# Design review: a minibinder for a Flexivirga phenazine biosynthesis protein

The binder covers a mixed surface on a phenazine biosynthesis protein from Flexivirga: a hydrophobic patch formed by helices and loops, an exposed strand with arginines nearby, and a stretch of loop near the C-terminus.

Target sequence: MGRLVLEPASTVNRQRRVTLKPGLALIDAYLDVSHEARLNRYQLYDENGAASLWFTDRGRPITVRGRDNLRKHNELSIQVLPDWRWGDVEIHLDDKRRTAWVECTGEGTIQFPGYPWGHYRNSFVHRFEFGDGLIVSTREYTNPLEHMRALRIATPQIRRDWIPEA

Starting binder, 89 residues: EEDEEDEEDEEDEEERNYEKLIAITEIADRLVAEKFRKYDNNGEYFVDWIEAMAFYPKAFDLASKLLMNEGKTEEEAYEIVKEILKKEE

Backbone model:
Amino acid sequence: MGRLVLEPASTVNRQRRVTLKPGLALIDAYLDVSHEARLNRYQLYDENGAASLWFTDRGRPITVRGRDNLRKHNELSIQVLPDWRWGDVEIHLDDKRRTAWVECTGEGTIQFPGYPWGHYRNSFVHRFEFGDGLIVSTREYTNPLEHMRALRIATPQIRRDWIPEA
Amino acid sequence: EEDEEDEEDEEDEEERNYEKLIAITEIADRLVAEKFRKYDNNGEYFVDWIEAMAFYPKAFDLASKLLMNEGKTEEEAYEIVKEILKKEE
């Protein structure tokens, strides 16, 4: 019961799994936007794994903990973002720390409860932590204002020209 | 060549907009944390996303309107948003 070992699927031989770095295989599966892959994304996580939003981390990020809650989150995510797709993916592995950083864009229709349908596009940084062939945690860094704008929620205007260059 | 800028009204407006953004975000974060707090096995708290997903944009939207359009202070807006969202339970 306490062993976290992925067993190979009957249609996927063991040699194919060995030719891919474990972290890359997990990231590829995480980014798979097919309906079946999105529904089953929770299976990539450790039993006690967590996914966190780090845009609201004025002390405490918003977190989904455990496979059962991650499964519910996968189901809700498909309802809210039914045609989601990633783009411009760049992956940076750190095998010594068992981590990875993935920069990407994401885009799709957003059907958020209580709001009209919109188009949502954002830039993302995902930090993965791995253990025993599974995802232990993910951190999602993104611009929450793009999410609010996609829902037509007013945000204060911040001029970019006061931001230091270089 | 450095020129002295004499447009204090634009700099003040940008600072006020930044302060409003911080306040709106803090109201939404605070209300979400207060309502959806859970604790792990180590006693550390976190915010449960499944129940918070629809709540955060609503809290943000209400706070934005109160601070940007109605001139409320951060504390006034916090209390008003909290009461509105309590009634929607």

The binder's first helix runs along target Pro156 to Arg159 and also reaches target Thr56 and Arg58. A binder loop follows the strand at target Thr63, and the second helix covers target Phe55, Phe112, Met148 and their neighbours. All structures and outcomes here come from computation, not from experiment.

## 1. E26M + V32I + M53S

The complex with E26M + V32I + M53S is predicted to be far weaker than that of the starting design, and no reliable pose emerges. Binder Glu26 gives up a salt bridge to target Arg58, and serine is probably too small and polar to replace Met53 against target Leu76, Val80 and Phe112. Binder Val32 only grazes the target. The starting sequence remains the working design.

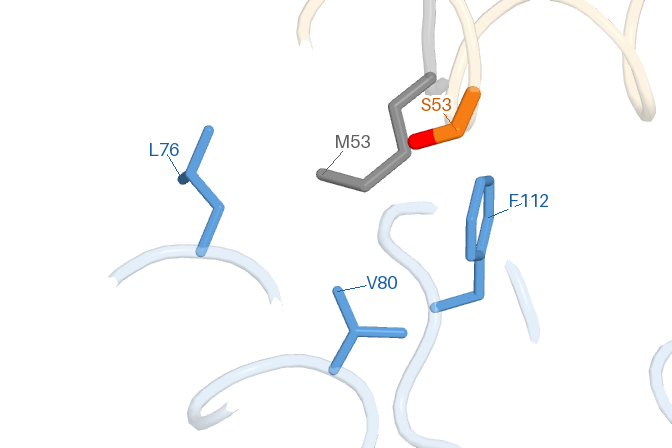
M53S laid onto the earlier pose beside target Leu76, Val80 and Phe112, with the old side chain gray, the new one orange and target residues blue. Throughout, dashed lines are the polar contacts of just the one model drawn; the text counts only contacts that most of the models share.

## 2. E14V + L21E + M68H

Predicted affinity following E14V + L21E + M68H decreases sharply, with no dependable pose. In the working design, Glu14 meets target Arg159, Leu21 lies against target Leu145, Pro156 and Ile158, and Met68 covers target Ala154 to Pro156. Placing a charge and a polar ring on these largely nonpolar contacts is a plausible cause. The mutations are dropped.

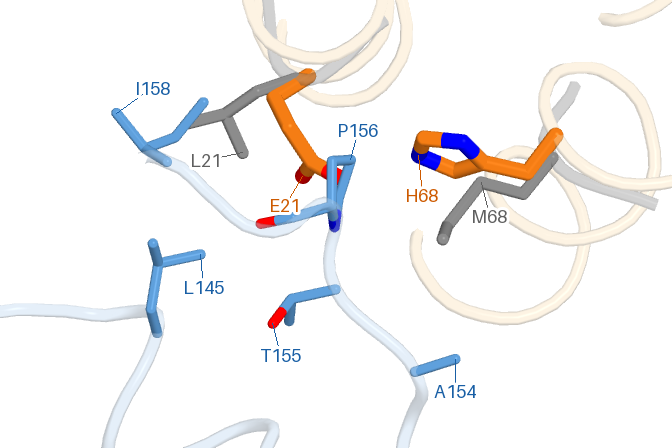
L21E and M68H laid onto the earlier pose, near target Leu145, Ala154, Thr155, Pro156 and Ile158.

## 3. E14N + Y56F + P57I

Carrying E14N + Y56F + P57I, the binder is expected to attach much more firmly. Binder Ile57 keeps proline's contacts with target Phe112, Met148 and Leu151 and adds Tyr115; it also restores a backbone NH, which may steady the second helix. Binder Phe56 meets target Phe55, Thr56 and Met148 as tyrosine did, without a hydroxyl to accommodate. Binder Asn14 retains the hydrogen bond to the backbone of target Arg159 and adds contact with Ile158.

The binder loop also rearranges its contacts, so the gain cannot be assigned to one mutation. All three enter the working design.

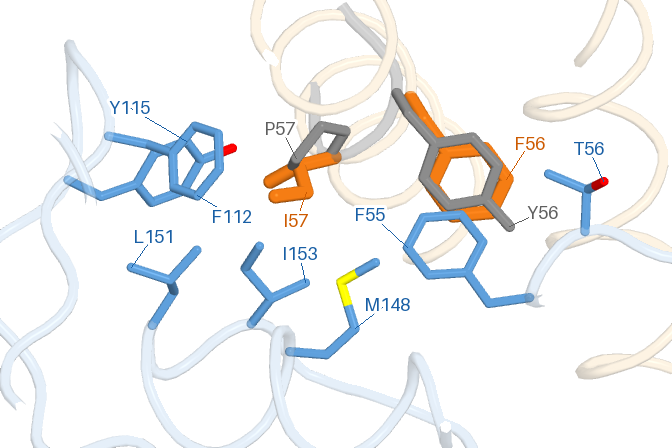
P57I and Y56F among target Phe55, Thr56, Phe112, Tyr115, Met148 and Leu151.

## 4. W49Y + M53R

W49Y + M53R is classified as strongly affinity-reducing in the prediction. Tyrosine keeps the contacts of binder Trp49 with target Leu53, Ile62, Val64 and His73, but no longer reaches Ala51, Ser52 or Glu140. Binder Arg53 gains a salt bridge to target Glu140 and a hydrogen bond to His147, while losing methionine's contact with Phe55. The new polar bonds apparently fail to pay for a smaller ring and a charge in hydrophobic surroundings. Neither mutation is kept.

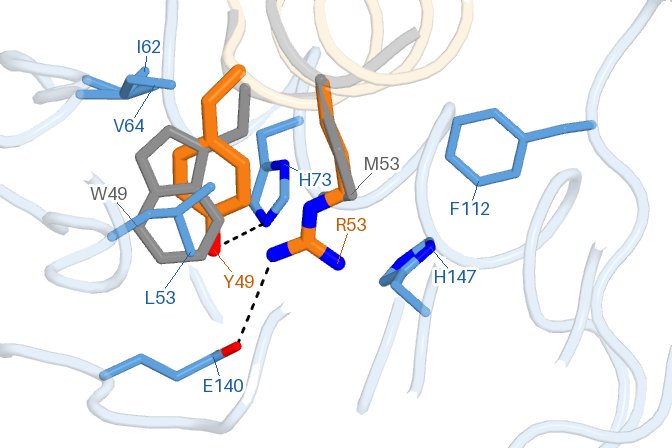
W49Y and M53R with target Leu53, Ile62, Val64, His73, Phe112, Glu140 and His147.

## 5. E44D + V47N + F60P

The E44D + V47N + F60P variant is modelled as binding far less tightly than the working design, and its placement is uncertain. Proline removes the binder Phe60 ring from target Met148, Ile153 and Thr155 and probably distorts the helix. In the binder loop, shortening Glu44 may strain its salt bridge to target Arg60, while Val47 has little contact to lose. The candidate is set aside.

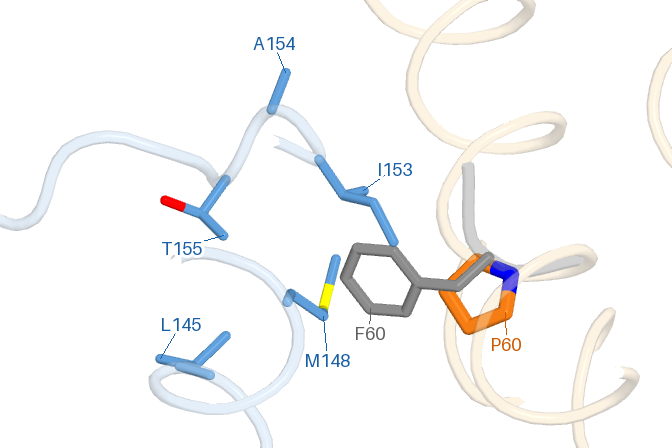
F60P beside target Leu145, Met148, Ile153, Ala154 and Thr155.

## 6. F60V + D61Y

After F60V + D61Y, computed affinity falls steeply and no convincing pose is found. Valine is much smaller than binder Phe60 and favors helices less. Binder Asp61 hydrogen-bonds to target Tyr115 and touches Ile153, an arrangement that a bulky tyrosine is unlikely to reproduce. Either change could be responsible, and the working design stands.

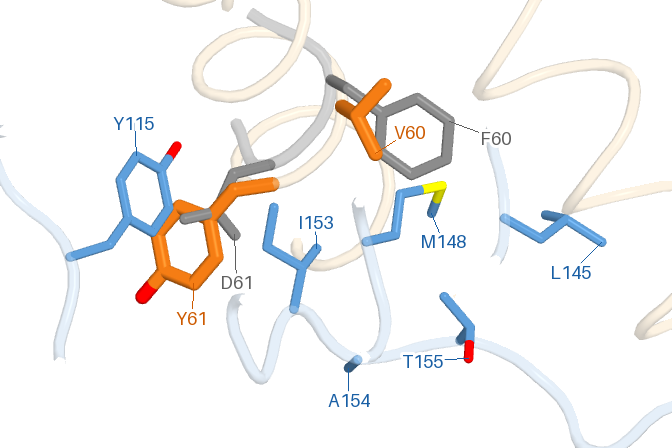
F60V and D61Y near target Tyr115, Leu145, Met148, Ile153 and Thr155.

## 7. D40L + F46E

With D40L + F46E, the binder is predicted to hold the target more firmly. Binder Phe46 lay against target Ile62 and Thr63; glutamate instead forms a salt bridge with target Arg65. Binder Glu44 switches its salt bridge from target Arg60 to Arg65 and gains a hydrogen bond to Thr63. Position 40 makes only glancing contact before and after, so a better charge match around target Arg65 is the likelier explanation. Both mutations are carried forward.

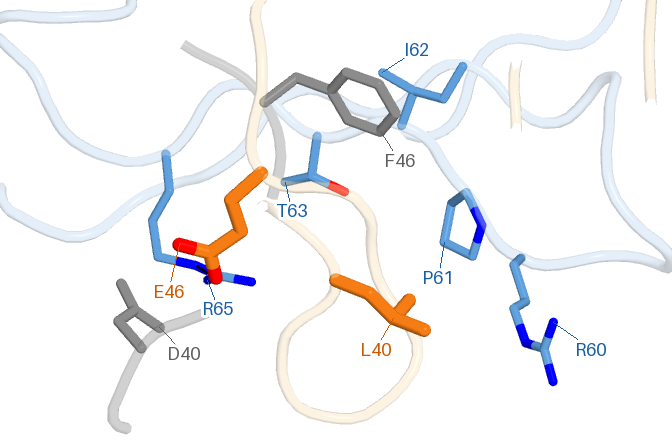
F46E and D40L along target Arg60, Pro61, Ile62, Thr63 and Arg65.

## 8. I50Y + K58R

The prediction classes I50Y + K58R as affinity-enhancing. Binder Tyr50 keeps isoleucine's contacts with target His73, Leu76 and Ser77, extends to Val80 and Phe112, and hydrogen-bonds to Ser77. A long aromatic side chain with a polar tip seems well suited to this partly polar surface. Binder residue 58 only brushes target Tyr115 as either lysine or arginine, making its contribution less evident. The pair joins the working design.

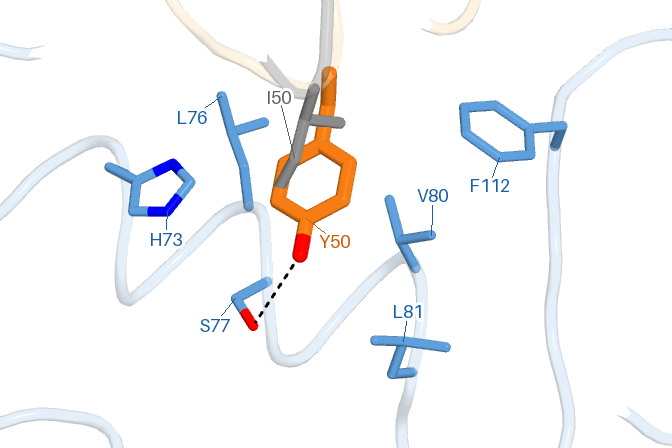
I50Y against target His73, Leu76, Ser77, Val80, Leu81 and Phe112.

## 9. N17L + E44A

The modelled complex with N17L + E44A is less tight than that of the working design. Binder Leu17 still touches target Pro156 but cannot make asparagine's hydrogen bond to the Gln157 backbone. Binder Ala44 retains contact with target Pro61 and loses both the hydrogen bond to Thr63 and the salt bridge to Arg65. These missing polar bonds probably explain the decline, and the mutations are discarded.

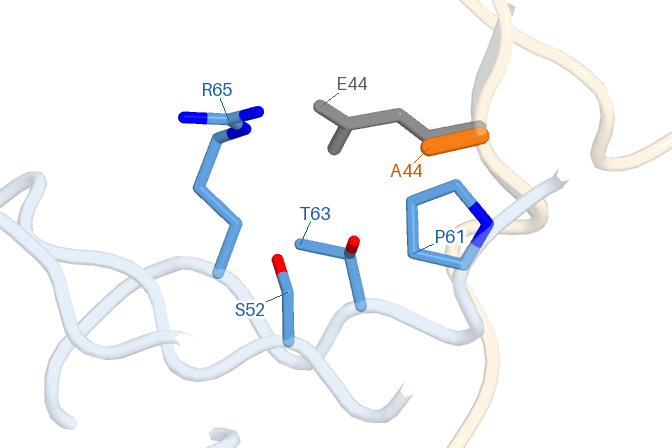
E44A beside target Ser52, Pro61, Thr63 and Arg65.

## 10. L40W + V47E + M53L

Expected affinity following L40W + V47E + M53L drops greatly. Binder Trp40 rests on target Arg60 as leucine does in the working design, and Glu47 preserves the backbone pairing with target Thr63. Binder Leu53 keeps target Phe55, Phe112 and His147 but loses methionine's contact with the target's own Leu53. A few first-helix contacts also lapse, yet these modest changes do not readily explain so large a loss. None of the three is adopted.

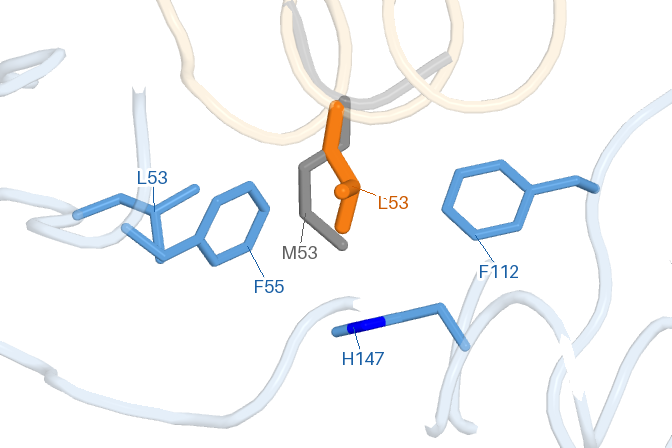
M53L among target Leu53, Phe55, Phe112 and His147.

## 11. Y18A + D29E + N42G

Carrying Y18A + D29E + N42G, the binder should attach with about equal firmness, according to the prediction. Binder Glu29 reproduces aspartate's hydrogen bond to target Thr56 and contact with Arg58, and stays close to the like charge of target Asp57. Binder position 18 only skims target Ile158 and position 42 has no lasting contact, which may be why both tolerate trimming. The working design is unchanged.

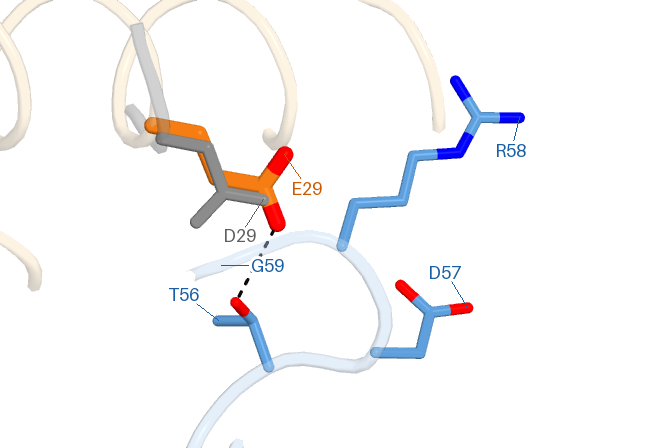
D29E next to target Thr56, Asp57, Arg58 and Gly59.

## 12. D29E + K87A

D29E + K87A is computed to be roughly affinity-neutral. Binder Glu29 again behaves like aspartate, and position 87, in the third helix, has no persistent target contact with either side chain. Binder Glu26 loses its packing against target Arg58, as in the previous candidate, suggesting that this packing matters little. Neither mutation is taken up.

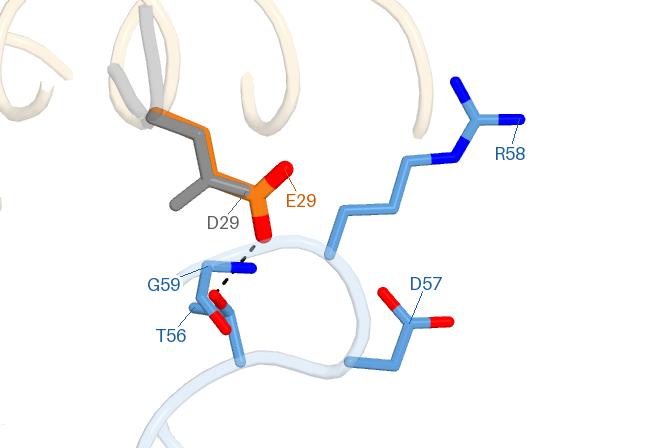
D29E with the target loop from Thr56 to Gly59.

## 13. E26Y + V47L + A54M

The E26Y + V47L + A54M variant is predicted to bind less tightly than the working design. Binder Leu47 adds contact with target Ile62, and Met54 reaches beyond target Phe112 to Pro113. However, binder Tyr26 loses glutamate's salt bridge to target Arg58 and finds no other partner, while binder Asp29 lets go of target Thr56. The lost polar anchoring may outweigh the added packing. The candidate goes no further.

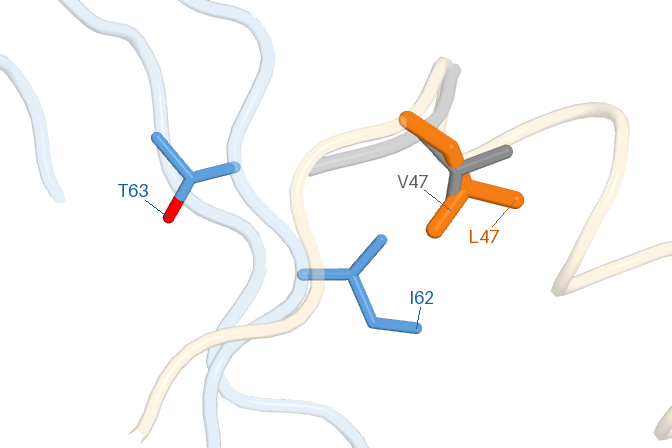
V47L beside target Ile62 and Thr63.

## 14. L40F + G43P + F56L

Relative to the working design, modelled affinity decreases following L40F + G43P + F56L. Binder Leu56 touches only target Phe55, whereas phenylalanine also covers Thr56 and Met148. Proline at binder position 43 restricts the loop, and neighbouring Glu44 loses its contact with target Pro61 and hydrogen bond to Thr63. Binder Phe40 and Tyr39 gain contact with target Ile62, apparently too little to compensate. The mutations are left behind.

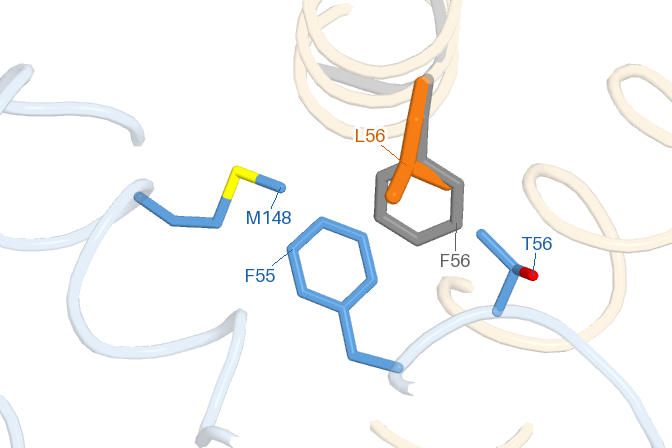
F56L facing target Phe55, Thr56 and Met148.

## 15. D29E + L31M

With D29E + L31M, the binder is expected to attach about as firmly as the working design. Binder Glu29 still lies against target Thr56 and Arg58, though here without the hydrogen bond to Thr56, so that bond alone seems dispensable. Binder position 31 makes no sustained contact as leucine or methionine. The working design stays as it is.

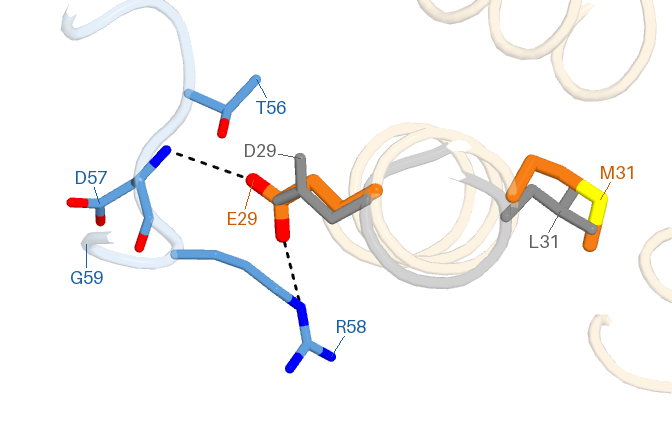
D29E and L31M, with target Thr56, Asp57, Arg58 and Gly59 drawn.

## 16. L40W + F56M + D61V

L40W + F56M + D61V is predicted to be strongly affinity-reducing, and yields no trustworthy pose. Methionine removes the binder's ring from target Phe55, Thr56 and Met148, and valine cannot keep the hydrogen bond from binder Asp61 to target Tyr115. Binder Trp40, replacing a leucine beside target Arg60, also appeared in candidate 10 and may share the blame. All three are rejected.

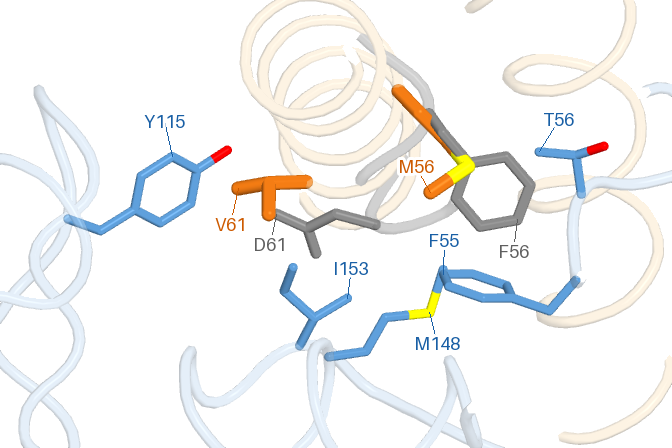
D61V and F56M near target Phe55, Thr56, Tyr115, Met148 and Ile153.

## 17. E26Q + G43V

The computed complex with E26Q + G43V is far weaker than that of the working design. Binder Gln26 lacks the charge for a salt bridge and hardly meets target Arg58. Binder position 43 has little contact either way, but Tyr45 loses its backbone pairing with target Pro61 and Thr63, and Glu44 its hydrogen bond to Thr63. Together with candidate 14, this suggests that the loop relies on glycine's backbone freedom, though neither candidate isolates it. The pair is not retained.

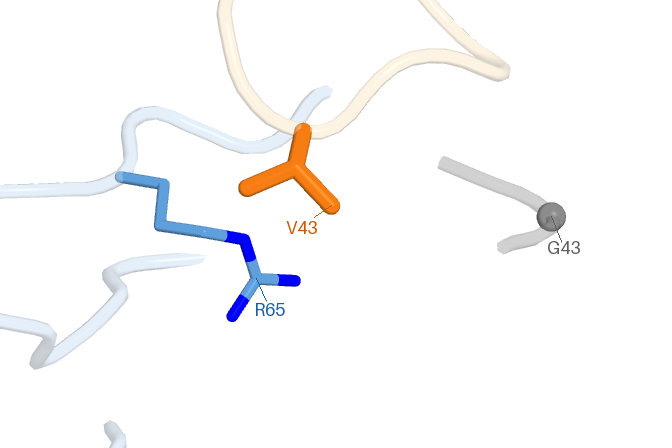
G43V near target Arg65, with the old binder laid onto the new pose.

## 18. L21V + Y45W + R58I

Predicted affinity following L21V + Y45W + R58I is much lower, and the pose is unresolved. Valine may be too short to replace binder Leu21 against target Leu145 and Pro156. Tryptophan could disturb the loop where binder Tyr45 rests on target Arg60 and pairs with the backbone of Pro61 and Thr63. Binder Arg58 has little contact to lose. The working design is kept.

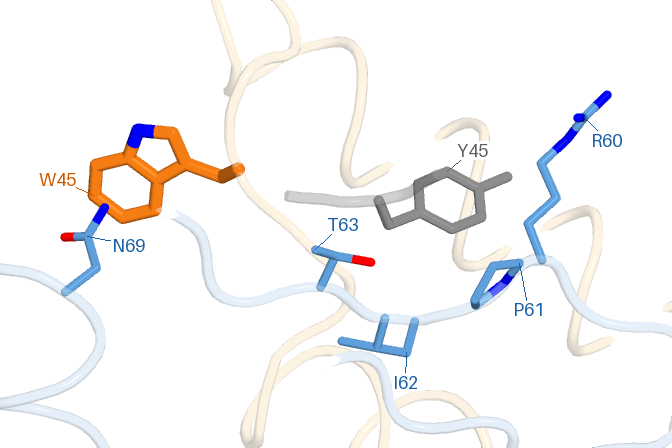
Y45W laid onto the earlier pose beside target Arg60, Pro61, Ile62, Thr63 and Asn69.

## The resulting design

The best design overall is candidate 8, which carries E14N + D40L + F46E + I50Y + Y56F + P57I + K58R. It is predicted to bind far more tightly than the starting design, with a confidently modelled interface.

Final sequence: EEDEEDEEDEEDENERNYEKLIAITEIADRLVAEKFRKYLNNGEYEVDWYEAMAFFIRAFDLASKLLMNEGKTEEEAYEIVKEILKKEE

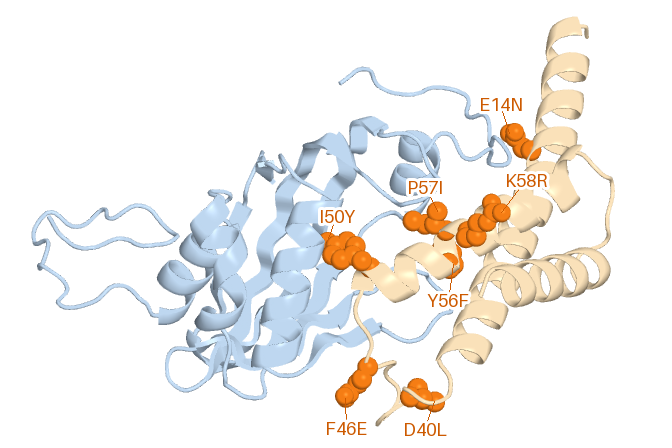
The whole final complex, with the target pale blue, the binder pale orange and side chains that differ from the start as orange spheres.

## What this target wants from a binder

Mutations were tested in groups, so preferences at single positions are inferences. The predictions favor a second helix with a large hydrophobic face: Trp49 against target Leu53, Ile62 and Val64, Tyr50 reaching target Ser77 and Val80, and Met53, Phe56, Ile57 and Phe60 spanning target Phe55, Phe112, Met148 and Ile153. Binder Asp61 supplies a hydrogen bond to target Tyr115 at the edge of that face.

Along the target strand, they favor a loop that keeps Gly43 and its backbone pairing with target Thr63, with Glu44 and Glu46 facing target Arg65. Binder Glu26 offers a similar charge match to target Arg58. Near target Pro156, they favor nonpolar Leu21 and Met68 on the binder, with Asn14 and Asn17 bonding to the target backbone.

The changes to avoid, by these predictions, are smaller rings or aliphatic replacements at binder positions 49, 56 and 60, polar or charged residues at 21 and 53, proline in the contacting stretch of the second helix, and removal of the acids at 26, 44 and 61. Binder positions 18, 31, 42 and 87 appear tolerant, and position 29 accepts either acid.